# Side-chain replacements in a minibinder for a bacterial dehydratase

A helical glutamate stands out at this site on bacterial 3-hydroxylacyl-ACP dehydratase, a charged side chain among largely nonpolar neighbours and exposed strand backbone.

Target sequence: MIERDELCRRIPHGGSMCLLDRVLKWNNRRIICEAVSHRDKSNPLSCDGALSSVVAIEYGAQAMAIHGSMLAENNEIAGQASYLAAVHDVEFKVSWLHDIDHPVTIRAERLIGGAKGIIYQFSLHALSRLLVQGRVTVMMSAQQHQR

Starting binder, 94 residues: DELEDAVESFGRELVRRYIEERGESSEAFNKLAEEAIRAAVKIAKYGYKNEKDKEEAIEYLKSEENLDRVYERYKDDPQSLILILAAIISLGLI

Predicted complex (target, then binder):
Amino acid sequence: MIERDELCRRIPHGGSMCLLDRVLKWNNRRIICEAVSHRDKSNPLSCDGALSSVVAIEYGAQAMAIHGSMLAENNEIAGQASYLAAVHDVEFKVSWLHDIDHPVTIRAERLIGGAKGIIYQFSLHALSRLLVQGRVTVMMSAQQHQR
Amino acid sequence: DELEDAVESFGRELVRRYIEERGESSEAFNKLAEEAIRAAVKIAKYGYKNEKDKEEAIEYLKSEENLDRVYERYKDDPQSLILILAAIISLGLI
């Protein structure tokens, strides 16, 4: 289990833009995080107290960034994830996140078969309720350095 | 700031090009586009920890070549076309 102070250092954003609260578990293939920031009225991505489900992409991206950082430390990947290459198959089961009355779990899982990049399937759930899911490809580049 | 302007400009141009080439757009598309652009601008507003990453994002978003490439990749998948902006900023050219 990884707490907020450590996980927030692994993403490109800081302060209130760190939307995740903890890493529940992870391995070479997947990461599962938990967040309650969707209910926080001071969430920087809220507009007039409403948090659009489009923001789920940022929740997923932060989980992926943490996962990539931990894999790099463990020598599980040769390079650092550097660039977004693709997004597709996004499904929104809700329009809004701010009124979800339970902590959100963010799951990001690597798919086998990426040539130069990491393909992730991601999803957000409240308990067993699927809120948003989608797929992204993050390109690996030896020319890009990490922060 | 410059990053917010670049993000909005890139997103608006993708949307404008799509509508121009199709001659129409749906209410669902327009609503999602506004939400995605607004989300991306807010992500950009709170910025990056690293000034180099911010400058790199600005350079990417100001490139007509990158705009053309993104548009051509997603022009037949309008939902992904407008969501790619949020994904680009979210993943931060990591």

All structures and binding outcomes here come from computation rather than measurement. The binder's helix 5 meets that glutamate, target E58, and the strand spanning target Y83 to H88, while helix 2 lies along the loop around target L45. Each variant is built on the running best and compared with it.

## R38Q, K42W, D77S

Q: What do R38Q, K42W and D77S do to the starting binder?

A: Predicted binding is greatly reduced. Binder R38 rests against target C47, and K42 hydrogen-bonds to the backbone of target S46. The variant cannot be placed reliably, so its new contacts are unknown.

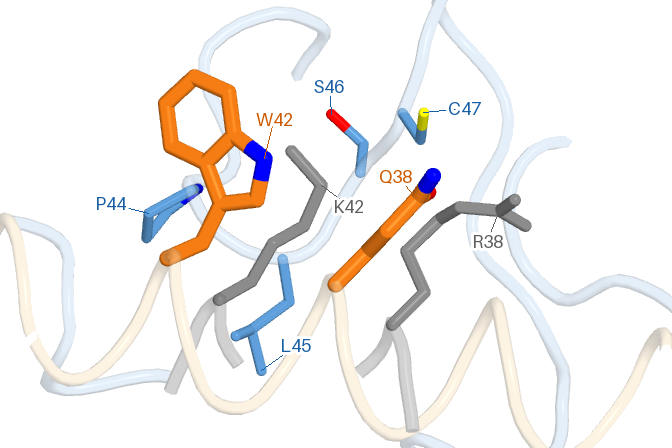
K42W and R38Q near target L45, S46 and C47, with old side chains gray, new ones orange and target residues blue. Each close-up shows one of several predicted models, with close polar atoms joined by dashes; a bond that most other predictions lack is treated as absent in the text.

## A36L, R73F, A87L

Q: How do A36L, R73F and A87L fare?

A: The variant ranks lower. Binder L36 gains contact with target V54, while F73 finds no steady partner. Position 87 trades target L84 for A85 and V136, and the binder shifts, suggesting that leucine crowds this spot.

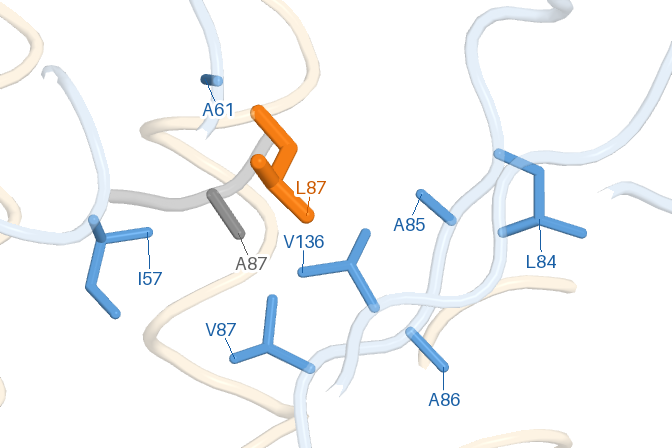
A87L with target L84, A85 and V136.

## I94L

Q: What happens with I94L alone?

A: Predicted binding is improved, making this the running best. The terminal residue loses a backbone hydrogen bond to target S82 and only grazes target Y83, so the contacts do not explain the gain.

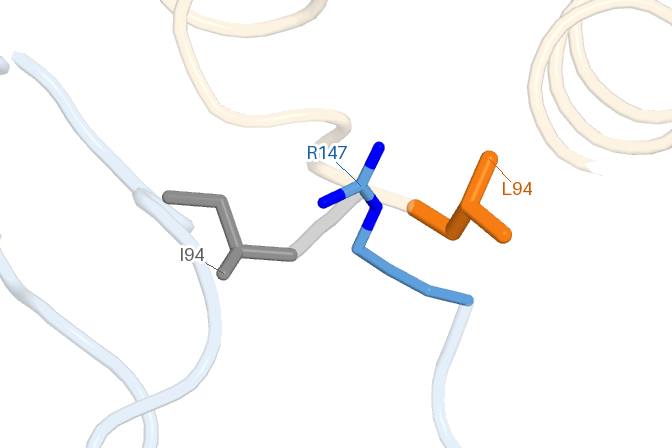
I94L and target R147, with the old binder laid onto the new pose.

## E51P, Q79R, I84S, L91A

Q: Where do E51P, Q79R, I84S and L91A leave the design?

A: It comes out behind in the prediction. Binder R79 keeps the hydrogen bond to target V90, and S84 adds one to target V87. But A91 has little of leucine's contact with target A61, Y83 and L84, and the pose moves. Shrinking two nonpolar side chains together may be the cost.

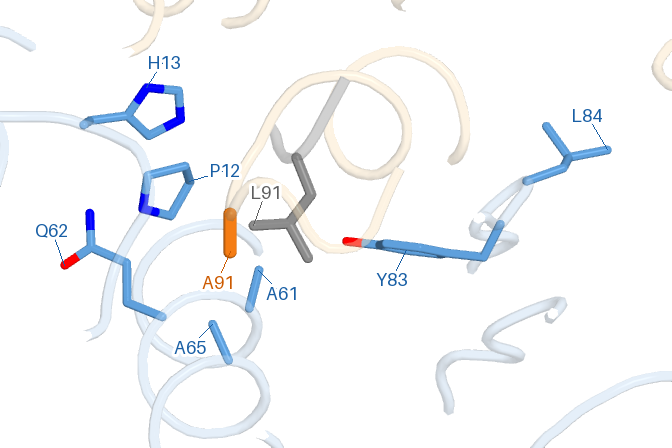
L91A with target A61, Y83 and L84.

## Y74F, Q79K, S90A

Q: What follows from Y74F, Q79K and S90A?

A: They are predicted to diminish binding sharply. Binder K79 still bonds to target V90, but two hydroxyls disappear: Y74's, which bonds to target V87's backbone, and S90's, which bonds to target E58. Leaving those polar groups unpartnered probably hurts.

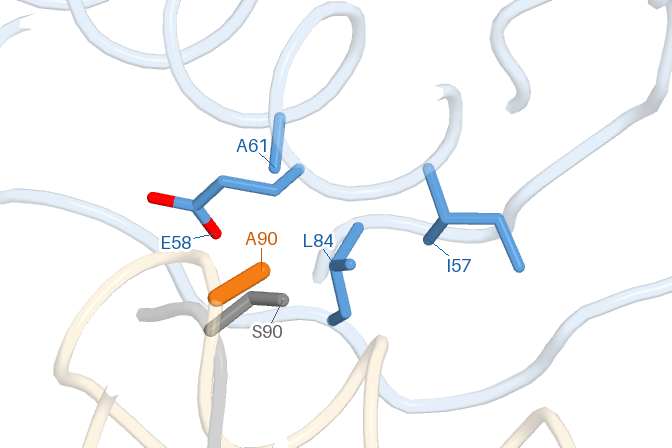
S90A with target I57, E58 and A61.

## Y46L, L93H, L94M

Q: How does the binder take Y46L, L93H and L94M?

A: Predicted binding is reduced. Binder L46 keeps target M17 and P44 and adds neighbours including E58. H93 leaves target Y83 for H13, and M94 reaches target M64 and A65. Lost hydrogen bonds elsewhere, including binder S80's to target V87, may outweigh these additions.

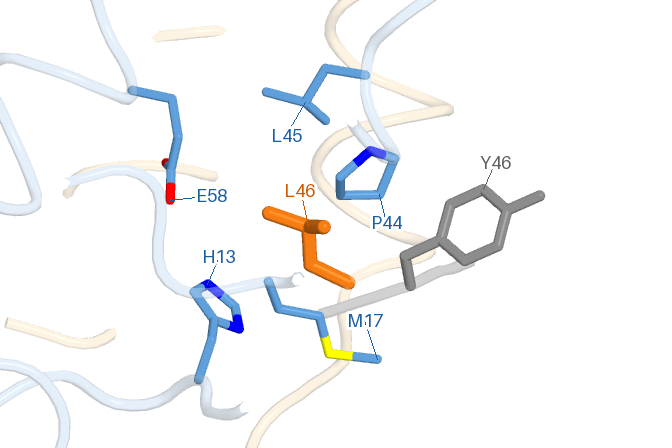
Y46L with target H13, M17, P44, L45 and E58.

## E56D, Q79S, L83Y, G92K

Q: What about E56D, Q79S, L83Y and G92K?

A: This variant ranks far lower. Binder S79, probably too short, drops the bond to target V90, and D56 loses target R147. Tyrosine at 83 gives up target V54 and brings a hydroxyl to the nonpolar patch of target I57, V90 and F92, a likely mismatch.

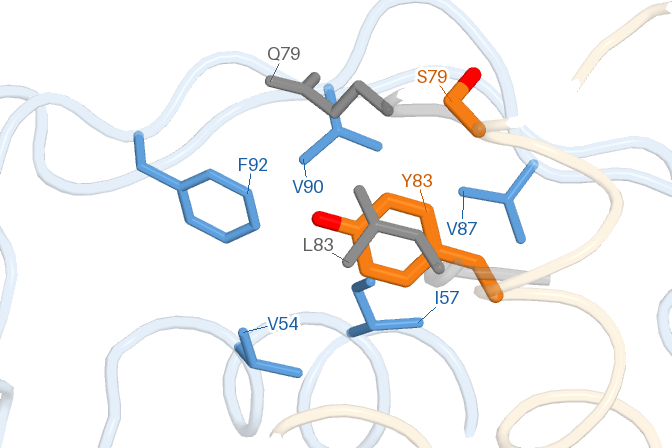
L83Y and Q79S with target V54, I57, V90 and F92.

## L32M, E56K, S90H, L91K

Q: What is the effect of L32M, E56K, S90H and L91K?

A: The design falls far behind in the prediction. Binder M32 meets target F92, and K56 loses target R147. H90 still bonds to target E58, so that bond alone is not enough. K91 leaves target A61 and L84, nonpolar residues that presumably suit a charge poorly.

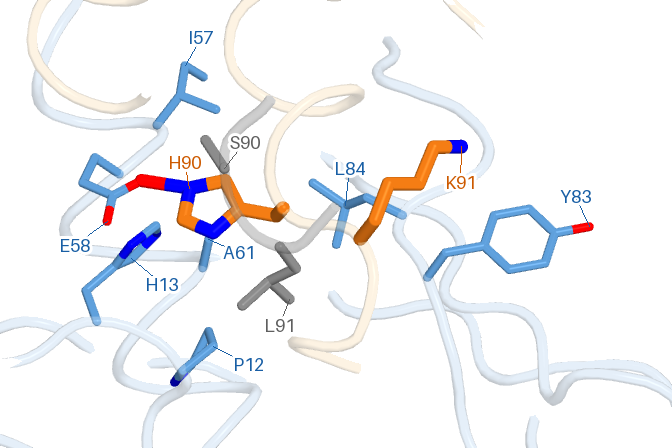
S90H and L91K with target E58, A61, Y83 and L84.

## A39L, S80L, L93F

Q: How do A39L, S80L and L93F compare?

A: Predicted binding is much reduced. Binder L39 presses against target L45 and V55, and F93 moves to target A81. L80 loses serine's bond to target V87, and binder Q79 loses its bond to target V90. The added bulk may unseat helix 5.

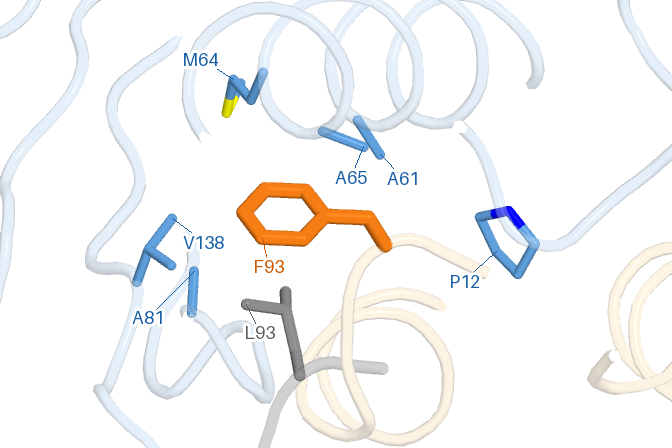
L93F with target A65 and A81, with the old binder laid onto the new pose.

## Y46R, G92P, L93I, L94K

Q: What comes of Y46R, G92P, L93I and L94K?

A: Predicted binding is essentially unchanged. Binder R46 keeps target M17 and P44, much as tyrosine does, and bonds to target S16. P92 meets target P12, while I93 and K94 merely brush target Y83. The binder's tail appears tolerant.

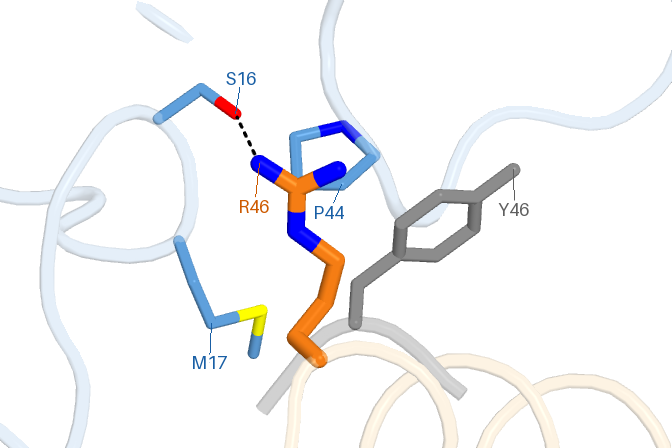
Y46R with target S16, M17 and P44.

## K42I, E56Q, L93F

Q: Where does the variant with K42I, E56Q and L93F rank?

A: It ranks about level with the running best. Binder I42 gives up the bond to target S46 but adds contact with target P44. Q56 loses target R147, and F93 lies against target A81 and S82. Neither lost contact seems essential.

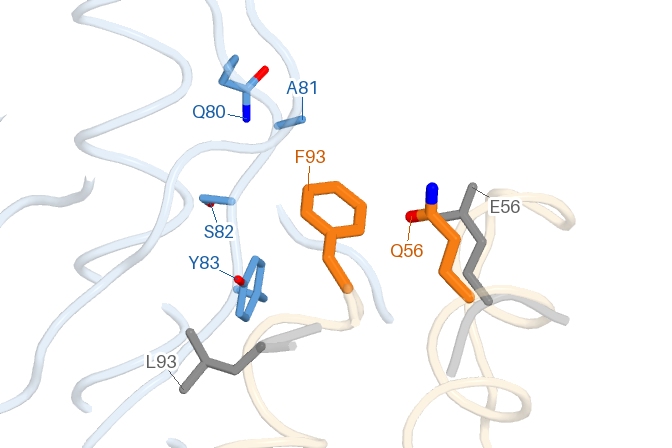
L93F and E56Q with target A81, S82 and Y83, with the old binder laid onto the new pose.

## A39G, D53E, L83Y, L94Q

Q: What do A39G, D53E, L83Y and L94Q bring?

A: Predicted binding drops steeply. No dependable pose emerges to show new contacts. Glycine may loosen helix 2, and tyrosine again displaces the leucine that fits against target V54, I57, V90 and F92.

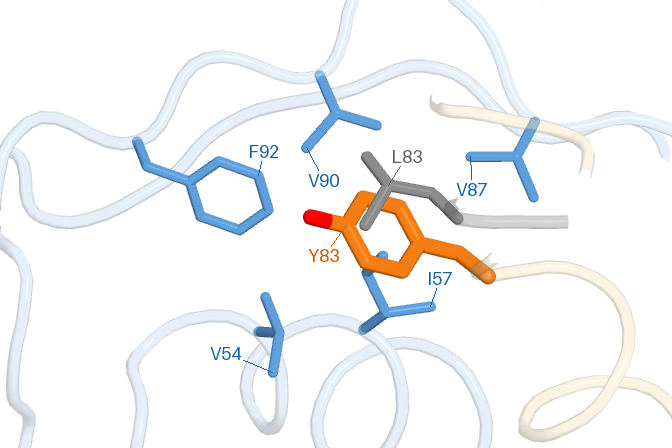
L83Y with target V54, I57, V90 and F92.

## D53N, L83R, I84T, A87Y

Q: How do D53N, L83R, I84T and A87Y turn out?

A: They come out far behind in the prediction. Binder R83 brings charge to the nonpolar patch and loses target I57 and V90. T84 leaves the strand, Y87 swaps target L84 for V87, and the pose shifts. The middle of helix 5 probably no longer fits.

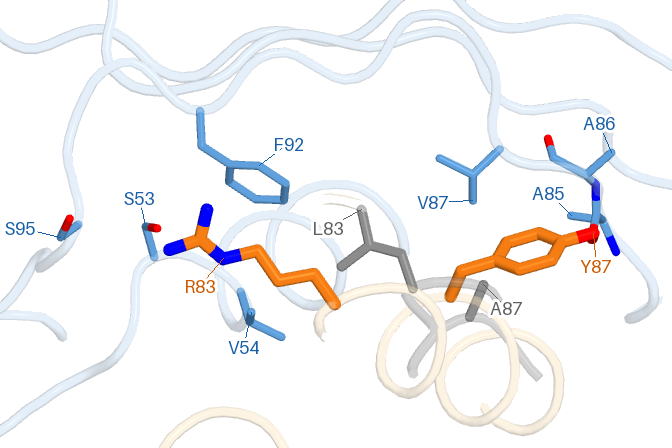
L83R and A87Y with target V54, V87 and F92.

## A87S, L91F, L93M

Q: What changes with A87S, L91F and L93M?

A: The variant ranks much lower. Binder S87 keeps target L84, M93 retains little contact with target Y83, and F91 spreads onto target M64, A65 and S82. Binder Y74 loses its bond to target V87. A polar group at 87 may be unwelcome, though no replacement is isolated.

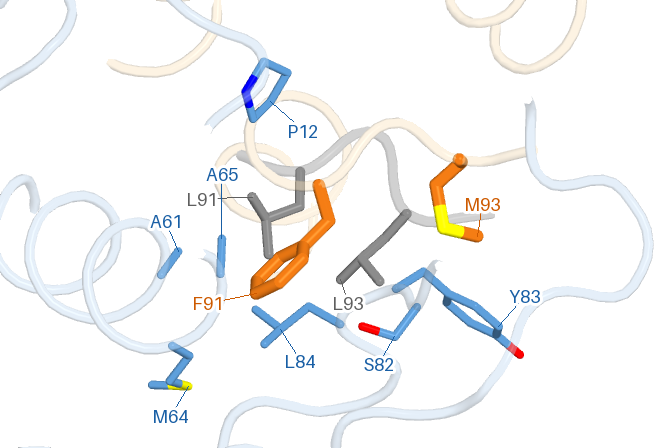
L91F and L93M with target A61, M64, A65 and Y83.

## L81A, I84F, A86V

Q: What is predicted for L81A, I84F and A86V?

A: The trio is predicted to boost binding greatly and becomes the running best. Binder V86 reaches target V54 and I57, where alanine has no steady contact. F84 lies across target L84 and A86, while position 81 stays off the interface. Fuller nonpolar coverage plausibly outweighs binder S80's lost bond to target V87, but the credit is shared.

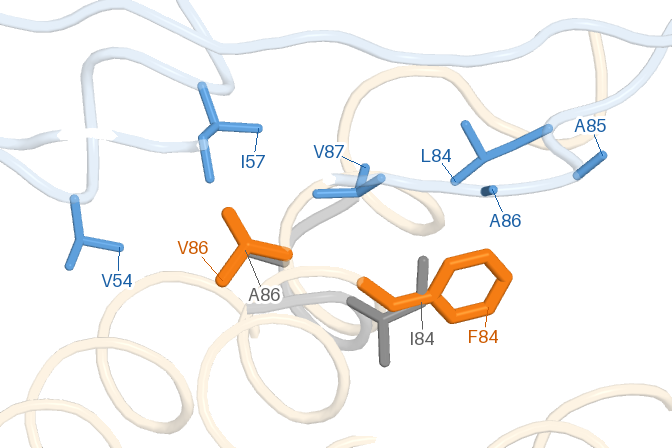
I84F and A86V with target V54, I57, L84 and A86.

## A39V, N50L, D53R, L93G

Q: How do A39V, N50L, D53R and L93G perform?

A: They come out ahead in the prediction, and all four carry forward. Binder V39 firms up alanine's faint contact with target V54 and V55. L50 and R53 have no steady partners, and G93 gives up target Y83. Valine may fill a small gap, though the pose also shifts.

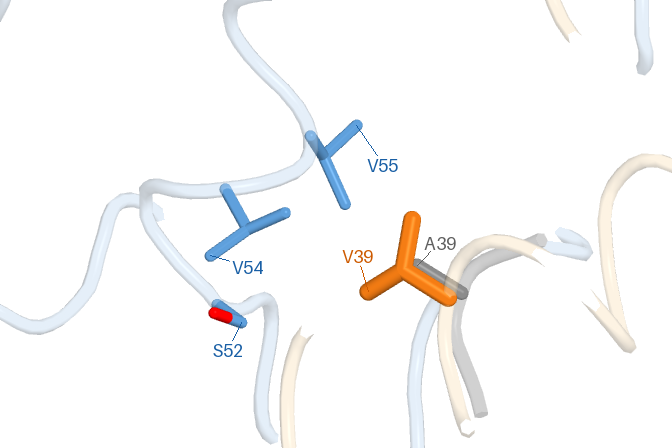
A39V with target S52, V54 and V55.

## V39A, R73K, F84Y, L91F

Q: What happens under V39A, R73K, F84Y and L91F?

A: Predicted binding holds steady. Binder A39 loosens contact with target V54 and V55, and K73 loses arginine's bond to target A85. Y84 covers more of the strand, and F91 adds target M64 and V136. Gains and losses may cancel.

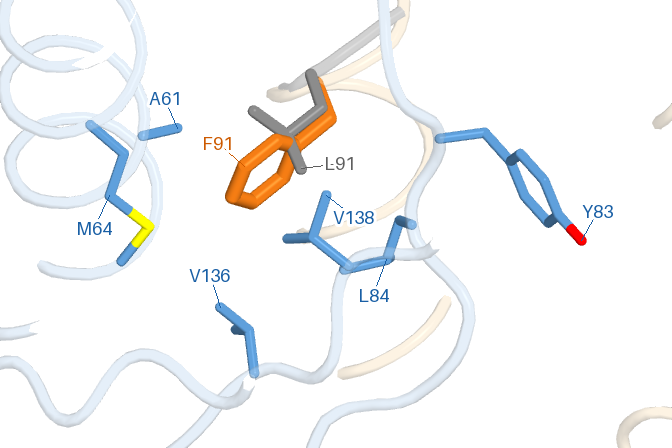
L91F with target A61, M64, L84 and V136.

## V39A, L91A, L94I

Q: What results from V39A, L91A and L94I?

A: The variant ranks about the same. Binder A39 again touches only lightly. A91 trades target L84 for P12, Q62 and a backbone bond to E58, while position 94 moves from around target P12 to R147. Neither valine at 39 nor leucine at 91 appears indispensable.

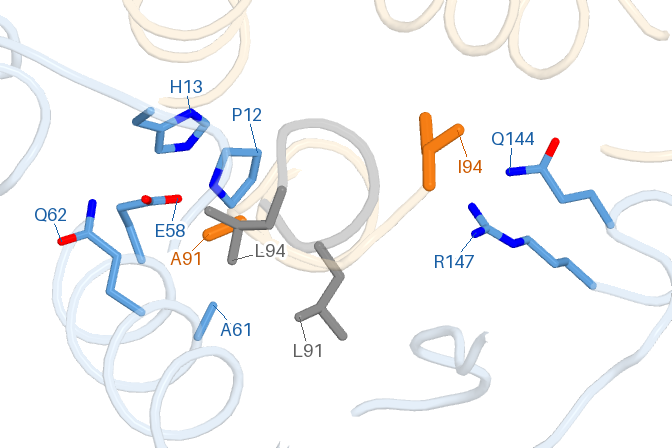
L91A and L94I with target P12, E58, A61 and R147.

## The final design

The overall best carries A39V, N50L, D53R, L81A, I84F, A86V, L93G and I94L. It ranks far higher than the start, with a confidently predicted interface.

Final sequence: DELEDAVESFGRELVRRYIEERGESSEAFNKLAEEAIRVAVKIAKYGYKLEKRKEEAIEYLKSEENLDRVYERYKDDPQSAILFLVAIISLGGL

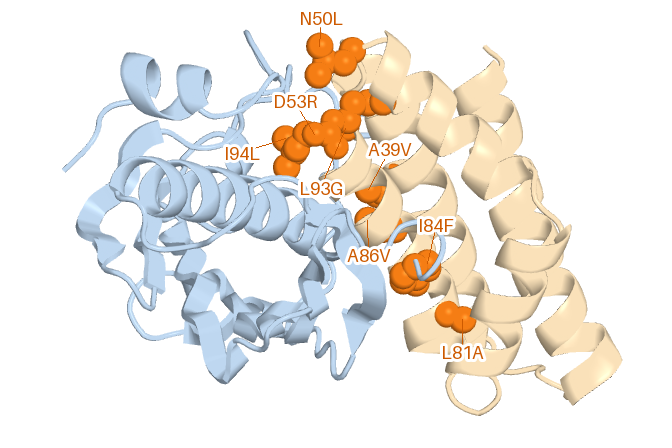
The final complex, with the target pale blue, the binder pale orange and side chains that differ from the start as orange spheres.

## What the target wants

Most replacements come in groups, so these preferences are inferences. The predictions favor nonpolar side chains along binder helix 5: leucine at 83 and valine at 86 against the patch around target V54 and I57, an aromatic ring at 84 over the strand, and alanine at 87 beside target L84. Leucine at 91 covers target A61, though other nonpolar sizes can be tolerated.

They also favor keeping binder S90 paired with target E58, and Y74 and Q79 with the backbone of target V87 and V90. On helix 2, valine or alanine suits position 39, and tyrosine or arginine at 46 covers target M17 and P44. The tail is more permissive.

The predictions argue against tyrosine or arginine at binder position 83, small polar residues at 84, anything larger than alanine at 87, lysine at 91, and giving up the hydroxyls at 74 and 90.